# Antibody Fv designs against a Bacillales DUF6979 family protein

Target, a DUF6979 family protein from Bacillales: MNIYGQVTLMAVQLIETKQVSTPLDARNLAAKNIIISKSSQKKSCPKNAFLGLCEAGLVYGIPRGIYSEKNNAQKKNKEYVIKAVELLRLNLELADDKNALWAAVMNGKDMSHNSQMDVVLALWRKGRILTTV

Starting Fv, numbered sequentially along each chain: VH: EVQLQESGPSLVKPSQTLSLTCSVTGDSITSRYWSWIRKFPGNKLEYMGYISKNGSTVYHPSLKSRISITRDTSKNQYYLQLNSVTTEDTATYYCARQQLSYWGQGTSVTVSS VL: DIVLTQSPATLSVTPGDSVSLSCRASQSVQAFLHWYQQKSHESPRLLIKYLTLRASGIPSRFSGSGSGTDFTLSINSVETEDFGMYFCQQVIGKVRTFGGGTKLEIK

Modelled complex:
């Protein structure tokens, strides 16, 4: 599990144990505790992936809402992770192949992966993604 | 290196049960999804079904009443049983690992009286 | 059931030609489409998974494209080892199906 997956799991634990009340604050505190480099702590793609999942109401214990500042990159990463969850529900074996999951999310586009699927898969493998309608 | 090898009879009589074994080396049978596929005369492929990491199974609807896929984790093997075979079940049978990136060599099975 | 229709049934080419093989789905399969090659007396070999992702060890002359219901396998400059059968497969759900195949043969 890569470092951004670890940050994501700690962030959820911090909220679950009520040490931190918002997904943003939980993610920032988790990144500070796990990641040495300050620039890596602030990497926007995995951060926006986590907050996007939370905003969509897809994470157990975290209500749907608005948790992040608005910009085009945040919007796109939220779309990617919502799509990833949908695809995982359709084909469970994607959970074993991060590159295939990203390729399926891209649906023919040639775009580099920036840890968004590490966030999704960390939560998926731990049963933390809410199965909704 | 992951390797799969099918074994079983090459000739089965109509109405009998076809039983095949897939022996797996280089990977754990409980860490992946494992499939059975067959190729009919005339080069038609049929995906028969799979067994998942936790032992649950999914079968092609046309076979659901006759097919069983099981495993033995101590032998690192998984199995195909196809009941009540007819001549229409004559095919080459393959075992394969998820996304079908690793295949066995195939075993030819003829159903004939 | 999702039906995959491959065309043409047979494609005769000279080594060095570039070719395109077609696979059409009866309903959208999104990016859940794979391509396989099967040479005589061999097991099928995965070429392309999830529309565009080349499997390990597959030469770059093979590429996948398309969307939703219409898919293409392209072979840029066919080599003599490329002759054989080509199959598409959809994997969007639990019921997985193959196309009828295209035979690539020497002219």
């Amino acid at each position: 599990m890569n470092i951004y997956g670890q940050v994501t799991l700690m962030a959820v634990q911090l909220i679950e144990t009520k040490q931190v009340s918002t997904p943003l604050d939980a993610r920032n505190l988790a990144a500070k505790n796990i990641i040495i480099s300050k620039s890596s702590q602030k990497k926007s793609c995995p951060k926006n992936a986590f907050l996007g999942l939370c905003e969509a109401g897809l994470v157990y214990g975290i209500p749907r809402g608005i948790y992040s500042e608005k910009n085009n990159a945040q919007k796109k990463n939220k779309e990617y992770v919502i799509k990833a969850v949908e695809l995982l529900r359709l084909n469970l074996e994607l959970a074993d192949d991060k590159n295939a999951l990203w390729a399926a999310v891209m649906n023919g586009k040639d775009m580099s992966h920036n840890s968004q699927m590490d966030v999704v898969l960390a939560l998926w493998r731990k049963g933390r993604i809410l199965t909704t309608v | 290196e992951v390797q799969l090898q099918e074994s079983g009879p090459s000739l089965v009589k109509p109405s009998q049960t076809l039983s095949l074994t897939c022996s797996v080396t280089g990977d754990s049978i409980t860490s992946r999804y494992w499939s059975w596929i067959r190729k009919f005369p005339g080069n038609k492929l049929e995906y028969m079904g799979y067994i998942s990491k936790n032992g649950s199974t999914v079968y092609h609807p046309s076979l659901k009443s006759r097919i069983s896929i099981t495993r033995d984790t101590s032998k690192n093997q998984y199995y195909l049983q196809l009941n009540s075979v007819t001549t229409e079940d004559t095919a080459t049978y393959y075992c394969a690992r998820q996304q079908l990136s690793y295949w066995g060599q195939g075993t030819s099975v003829t159903v004939s009286s | 059931d999702i039906v995959l229709t491959q065309s043409p049934a047979t494609l005769s080419v000279t080594p060095g030609d570039s070719v395109s093989l077609s696979c059409r789905a009866s309903q959208s399969v999104q990016a859940f489409l794979h391509w396989y090659q099967q040479k005589s007396h061999e097991s099928p070999r995965l070429l392309i998974k999830y529309l565009t992702l080349r499997a390990s060890g597959i030469p770059s002359r093979f590429s996948g494209s398309g969307s939703g219901t219409d898919f293409t396998l392209s072979i840029n400059s066919v080599e003599t080892e490329d002759f054989g059968m080509y199959f598409c497969q959809q994997v969007i759900g639990k019921v997985r199906t193959f196309g009828g195949g295209t035979k690539l043969e020497i002219k």

All structures and binding effects here are model predictions, and experiments might show otherwise.

## VL F32M + L51H + G93A

VL F32 packs against target L87, L90, N91 and L94, VL L51 rests on target N107, and VL G93 grazes target L90. Computed binding drops sharply, and the starting Fv remains the parent. No reliable complex emerges to show which replacement is responsible.

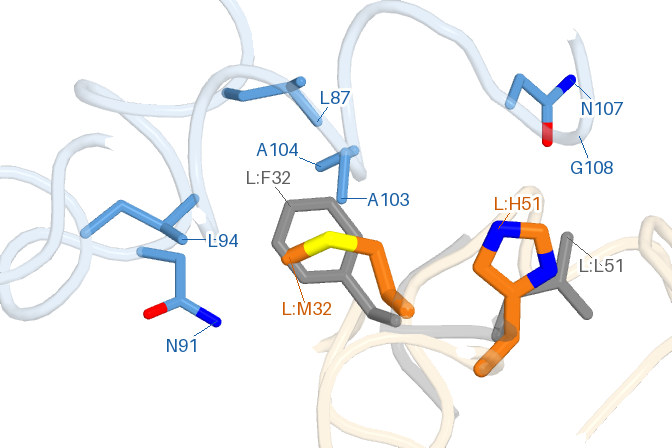
VL F32M + L51H near target L87, N91, L94 and N107, with old side chains gray, new ones orange and target residues blue. Here and below, any dashes link polar atoms that lie close in one sampled model; the text goes by what most predictions agree on, which may be fewer bonds.

## VH Q98N + VL Q30H

VH Q98 lies against target E93, and VL Q30 hydrogen-bonds to target K83. The design underperforms in silico and is set aside. VH N98 adds a hydrogen bond to target E93, but VL H30 only brushes target K83 and N107. Losing the bond to the lysine may outweigh the gain.

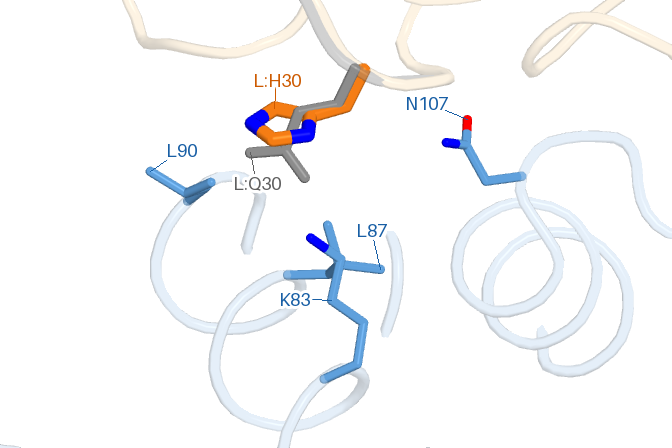
VL Q30H near target K83 and N107.

## VH Y33H + Q98N + VL F32P

VH Y33 and Q98 both touch target E93, while VL F32 covers the leucine patch of target L87, L90 and L94. This combination is predicted to be strongly deleterious and is dropped. Its placement is uncertain, though proline could plausibly distort CDR-L1 and leave the leucines uncovered.

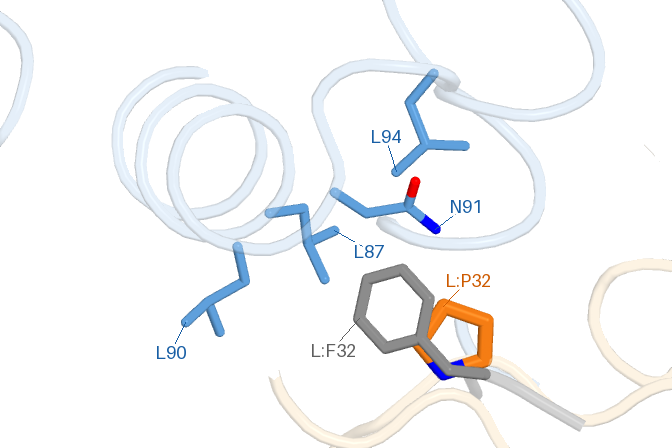
VL F32P near target L87, L90, N91 and L94.

## VH Y33T + VL F32Y + Y50W

VH Y33 contacts target E93, VL F32 the leucine patch, and VL Y50 target L94 and A100. Predicted binding is weaker, so the parent stays.

VL W50 extends to target N91 and A104, but VL Y32 keeps only target L87, and VH T33 scarcely reaches the target. VH R32 takes over the salt bridge to target D96 from VH K53, and VL V91 loses its backbone hydrogen bond to target N91. New bonds to target N107 apparently cannot offset these losses.

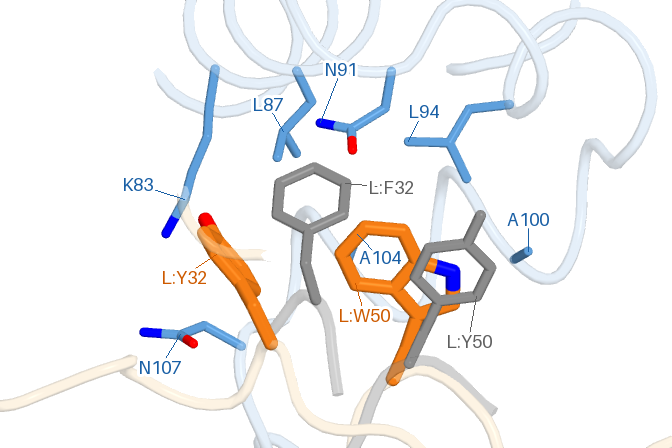
VL Y50W + F32Y near target L87, N91, L94 and A100.

## VH Q98N + Q99N + VL A31P

VH Q98 touches target E93, VH Q99 hydrogen-bonds to target D97, and VL A31 sits against target A104 and N107. Computed binding goes up, and this design becomes the parent.

VL P31 packs on target L87, and VL Q30 switches its hydrogen bond from target K83 to N107. VH N98 stays on target E93, while VH N99 gives up the bond to target D97. Proline may help by stiffening the loop against a nonpolar surface, but its contribution is not isolated.

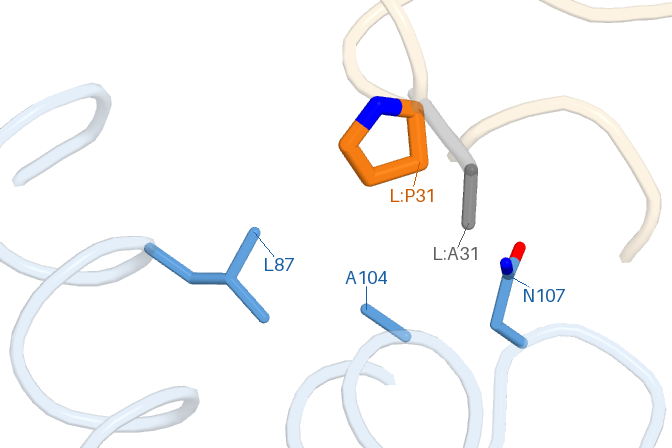
VL A31P near target L87, A104 and N107.

## VL K49N + Y50H + V91S

Framework residue VL K49 forms a salt bridge with target D97, VL Y50 covers target L94 and A100, and the VL V91 backbone bonds to target N91. The design underperforms badly in silico and is discarded. No dependable pose results; removing a charge pair and nonpolar surface together is a plausible cause.

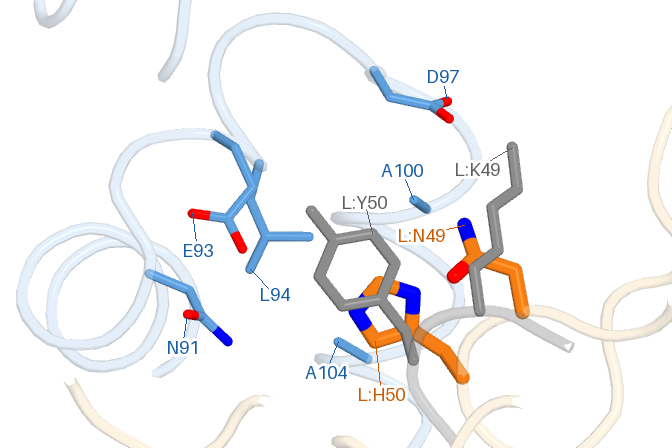
VL Y50H + K49N near target L94, D97 and A100.

## VH Y33M + N99V + VL Y50G

VH Y33 packs on target E93, which VH N99 just grazes, and VL Y50 lies over target L94 and A100. Much weaker binding is predicted, leaving the parent unchanged. The complex cannot be placed with confidence, but glycine would offer nothing to fill the space the VL tyrosine occupies.

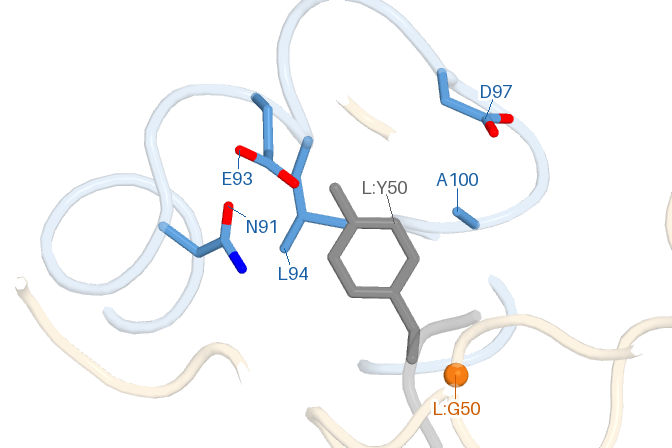
VL Y50G near target L94 and A100.

## VL F32L + I92R + R96Y

VL F32 spans the leucine patch, VL I92 touches target L90, and VL R96 pairs with the charge of target E93. The combination is predicted to be roughly neutral and is not kept.

VL L32 retains target L87, L90 and N91, and VL R92 still packs on target L90. VL Y96 loses the salt bridge, while VL Q30 and P31 gain packing on target N107 and A104, respectively. Gains and losses may cancel.

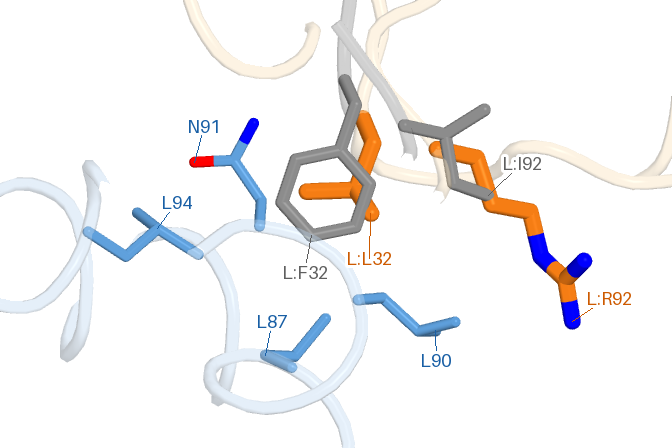
VL F32L + I92R near target L87, L90, N91 and L94.

## VL F32I + V91L + G93I

Beside VL F32 on the leucine patch, the backbones of VL V91 and G93 hydrogen-bond to target N91 and L90, respectively. Computed binding falls steeply, and the parent is retained. There is no trustworthy pose to inspect, though larger side chains in CDR-L3 could obstruct this close backbone approach.

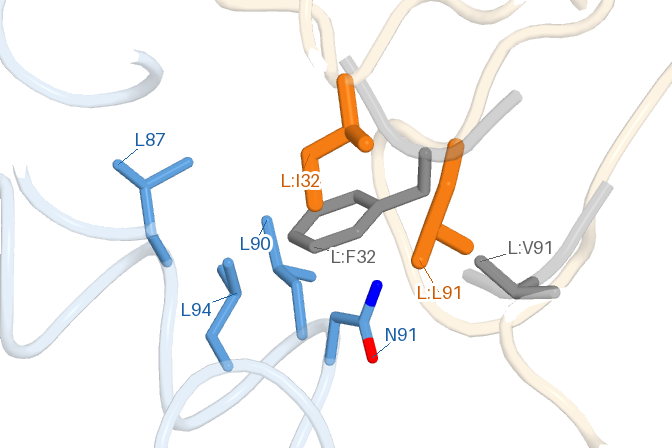
VL F32I + V91L near target L87, L90, N91 and L94.

## VH W34Y + VL V29I + I92R

VH W34 and VL V29 make no lasting contact with the target, while VL I92 rests on target L90. This design outperforms the parent in silico and replaces it.

VH Y34 and VL I29 also lack steady contacts, VL R92 keeps target L90, and VL Y50 gains packing on target N91. The contacts explain little, so subtle changes in loop support may be involved.

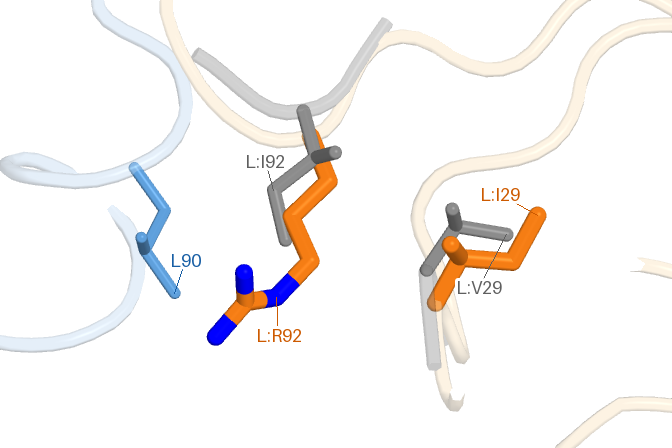
VL I92R + V29I with target L90.

## VH R32K + Y33K + N98A

VH R32 brushes target D96, VH Y33 packs on target L92 and E93, and VH N98 lightly touches target E93. The predicted effect is severely deleterious, and none of these is carried forward.

VH K33 forms a salt bridge with target E93 but leaves L92, while VH K32 and A98 lose contact. An added charge pair seems a poor substitute for the surrounding packing.

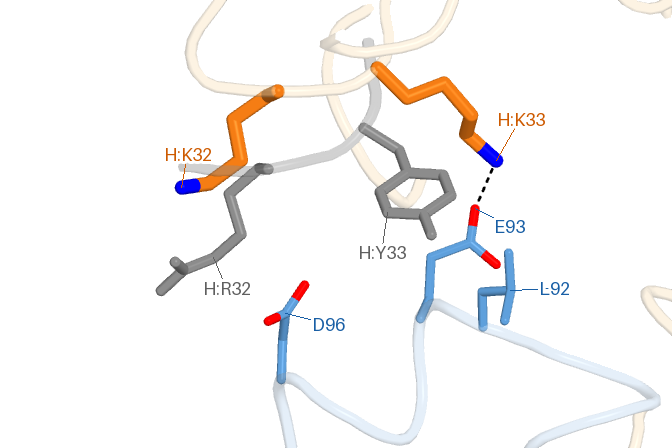
VH Y33K + R32K near target L92, E93 and D96.

## VH N99K + VL R96L

Both old residues engage target E93, VH N99 by packing and VL R96 through a salt bridge. Computed binding goes far down, so the parent stands.

VH K99 gains a backbone hydrogen bond to target E93 and a salt bridge to target D97, but VL L96 loses contact. The missing arginine salt bridge is probably not the whole explanation, since the design with VL R96Y also lacks it and is predicted to be neutral. The new lysine may fit poorly, or leucine may shield the site less well than tyrosine.

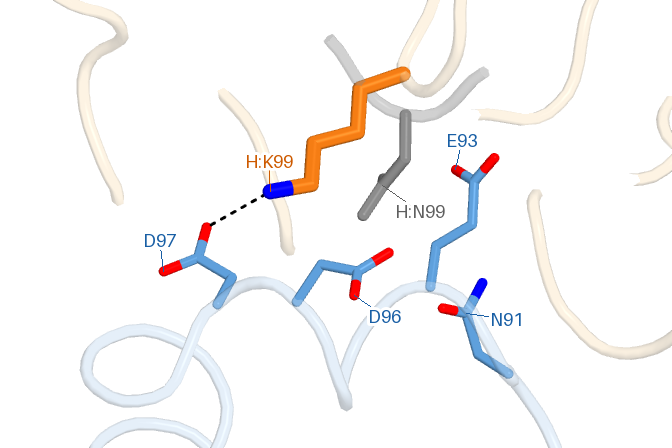
VH N99K near target E93 and D97.

## VH L100S + VL F32L

VH L100 has no persistent target contact, and VL F32 lies across target L87, L90, N91 and L94. The design is predicted to bind more tightly and becomes the parent.

VL L32 packs on just target L87 and L90, while VL Q30 and P31 settle onto target N107 and A104. VH N99 gains a hydrogen bond to target E93, although VH Y33 leaves target L92 and VL Y50 leaves target N91. The same CDR-L1 gains appear with the earlier VL F32L, suggesting that leucine lets the loop sit closer. VH S100 makes no steady contact but could help indirectly.

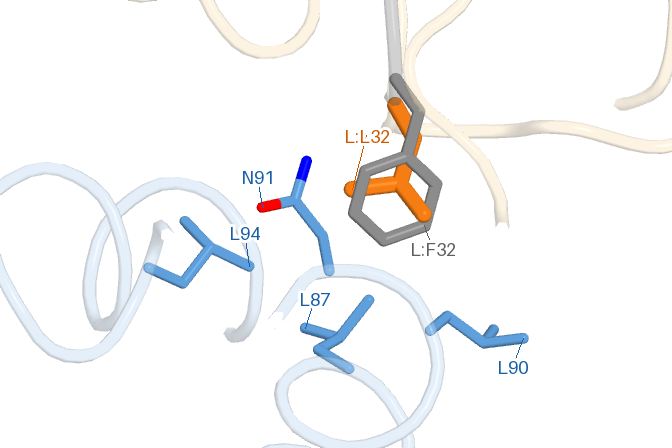
VL F32L near target L87, L90, N91 and L94.

## VH V58A + VL Q30E + L51A

VH V58 has no stable contact with the target, VL Q30 bonds to and packs on target N107, and VL L51 skims that same residue. Computed binding rises, and all three replacements enter the parent.

VL E30 forms a salt bridge with target K83 and packs on L87, despite the nearby negative charge of target E86. VL L32 regains target N91. The smaller VL A51 may make room at target N107, which now packs against VL T52 and bonds to the VL G66 backbone. VH A58 makes no steady contact, and the individual contributions remain unresolved.

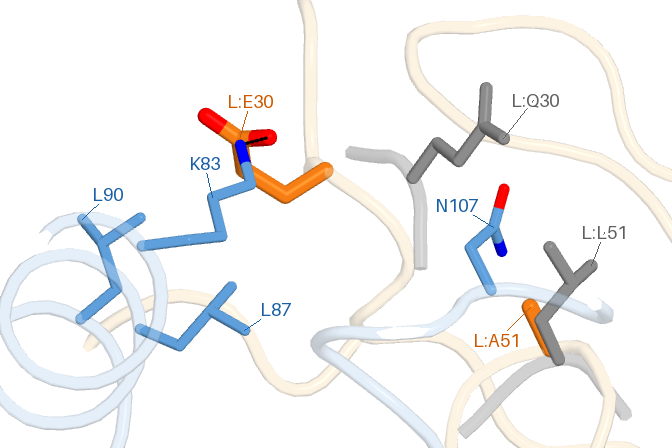
VL Q30E + L51A near target K83, L87 and N107.

## VL L53D + V91L + G93T

VL L53 covers target A100 and A103, while VL V91 and G93 make backbone bonds to target N91 and L90. Binding is predicted to be far weaker, and the parent is kept.

The pose shifts, and VL D53 loses contact. VL L91 keeps its bond, but VL T93 does not. CDR-L1 comes off target L87, with VL L32 picking up target L94. A carboxylate likely suits the alanine surface poorly, and threonine may crowd the approach that glycine allows.

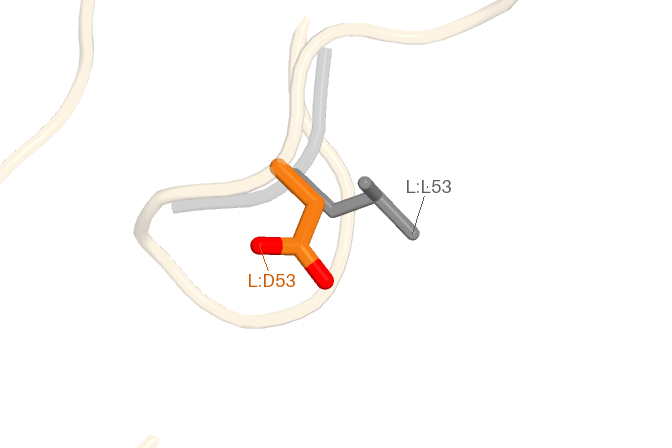
VL L53D, with the old binder laid onto the new pose and no target residue near enough to draw.

## What the predictions favor

The best design combines VH W34Y + V58A + Q98N + Q99N + L100S with VL V29I + Q30E + A31P + F32L + L51A + I92R. It has a confidently modelled interface and far outperforms the starting Fv in silico.

Its sequence: VH: EVQLQESGPSLVKPSQTLSLTCSVTGDSITSRYYSWIRKFPGNKLEYMGYISKNGSTAYHPSLKSRISITRDTSKNQYYLQLNSVTTEDTATYYCARNNSSYWGQGTSVTVSS VL: DIVLTQSPATLSVTPGDSVSLSCRASQSIEPLLHWYQQKSHESPRLLIKYATLRASGIPSRFSGSGSGTDFTLSINSVETEDFGMYFCQQVRGKVRTFGGGTKLEIK

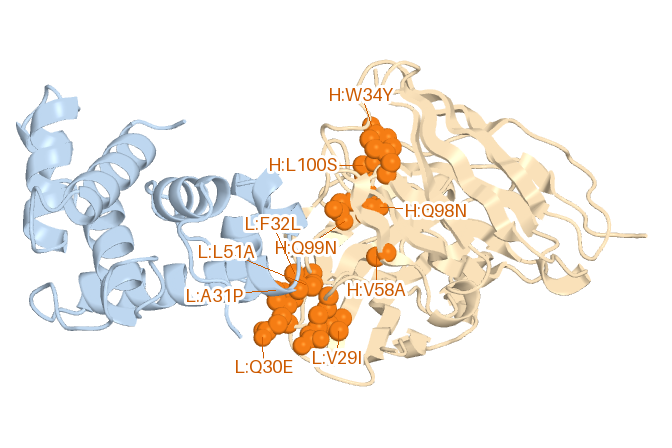
The whole final complex, with the target pale blue, the binder pale orange and side chains that differ from the start as orange spheres.

Every design changes several residues, so preferences at single positions are inferences. The predictions favor compact nonpolar side chains, VL P31 and L32, against target L87 and L90. They also favor VL Y50 over target L94 and A100, and VL L53 over target A100 and A103. Target L90 and N91 take backbone bonds from VL G93 and V91, while VL 92 accepts either isoleucine or arginine.

Around this core, the favored charge pairs are VL E30 with target K83, VL K49 with target D97, VH K53 with target D96 and, less critically, VL R96 with target E93. Target E93 also suits an aromatic ring at VH 33 and small amides at VH 98 and 99. A small residue at VL 51 may ease access to target N107.

The predictions argue against enlarging VL G93, replacing VH Y33, VL Y50 or VL V91, and putting an acid at VL 53. They also caution against trading established contacts for a new salt bridge, since both designs that do so with lysine are predicted to bind much more weakly.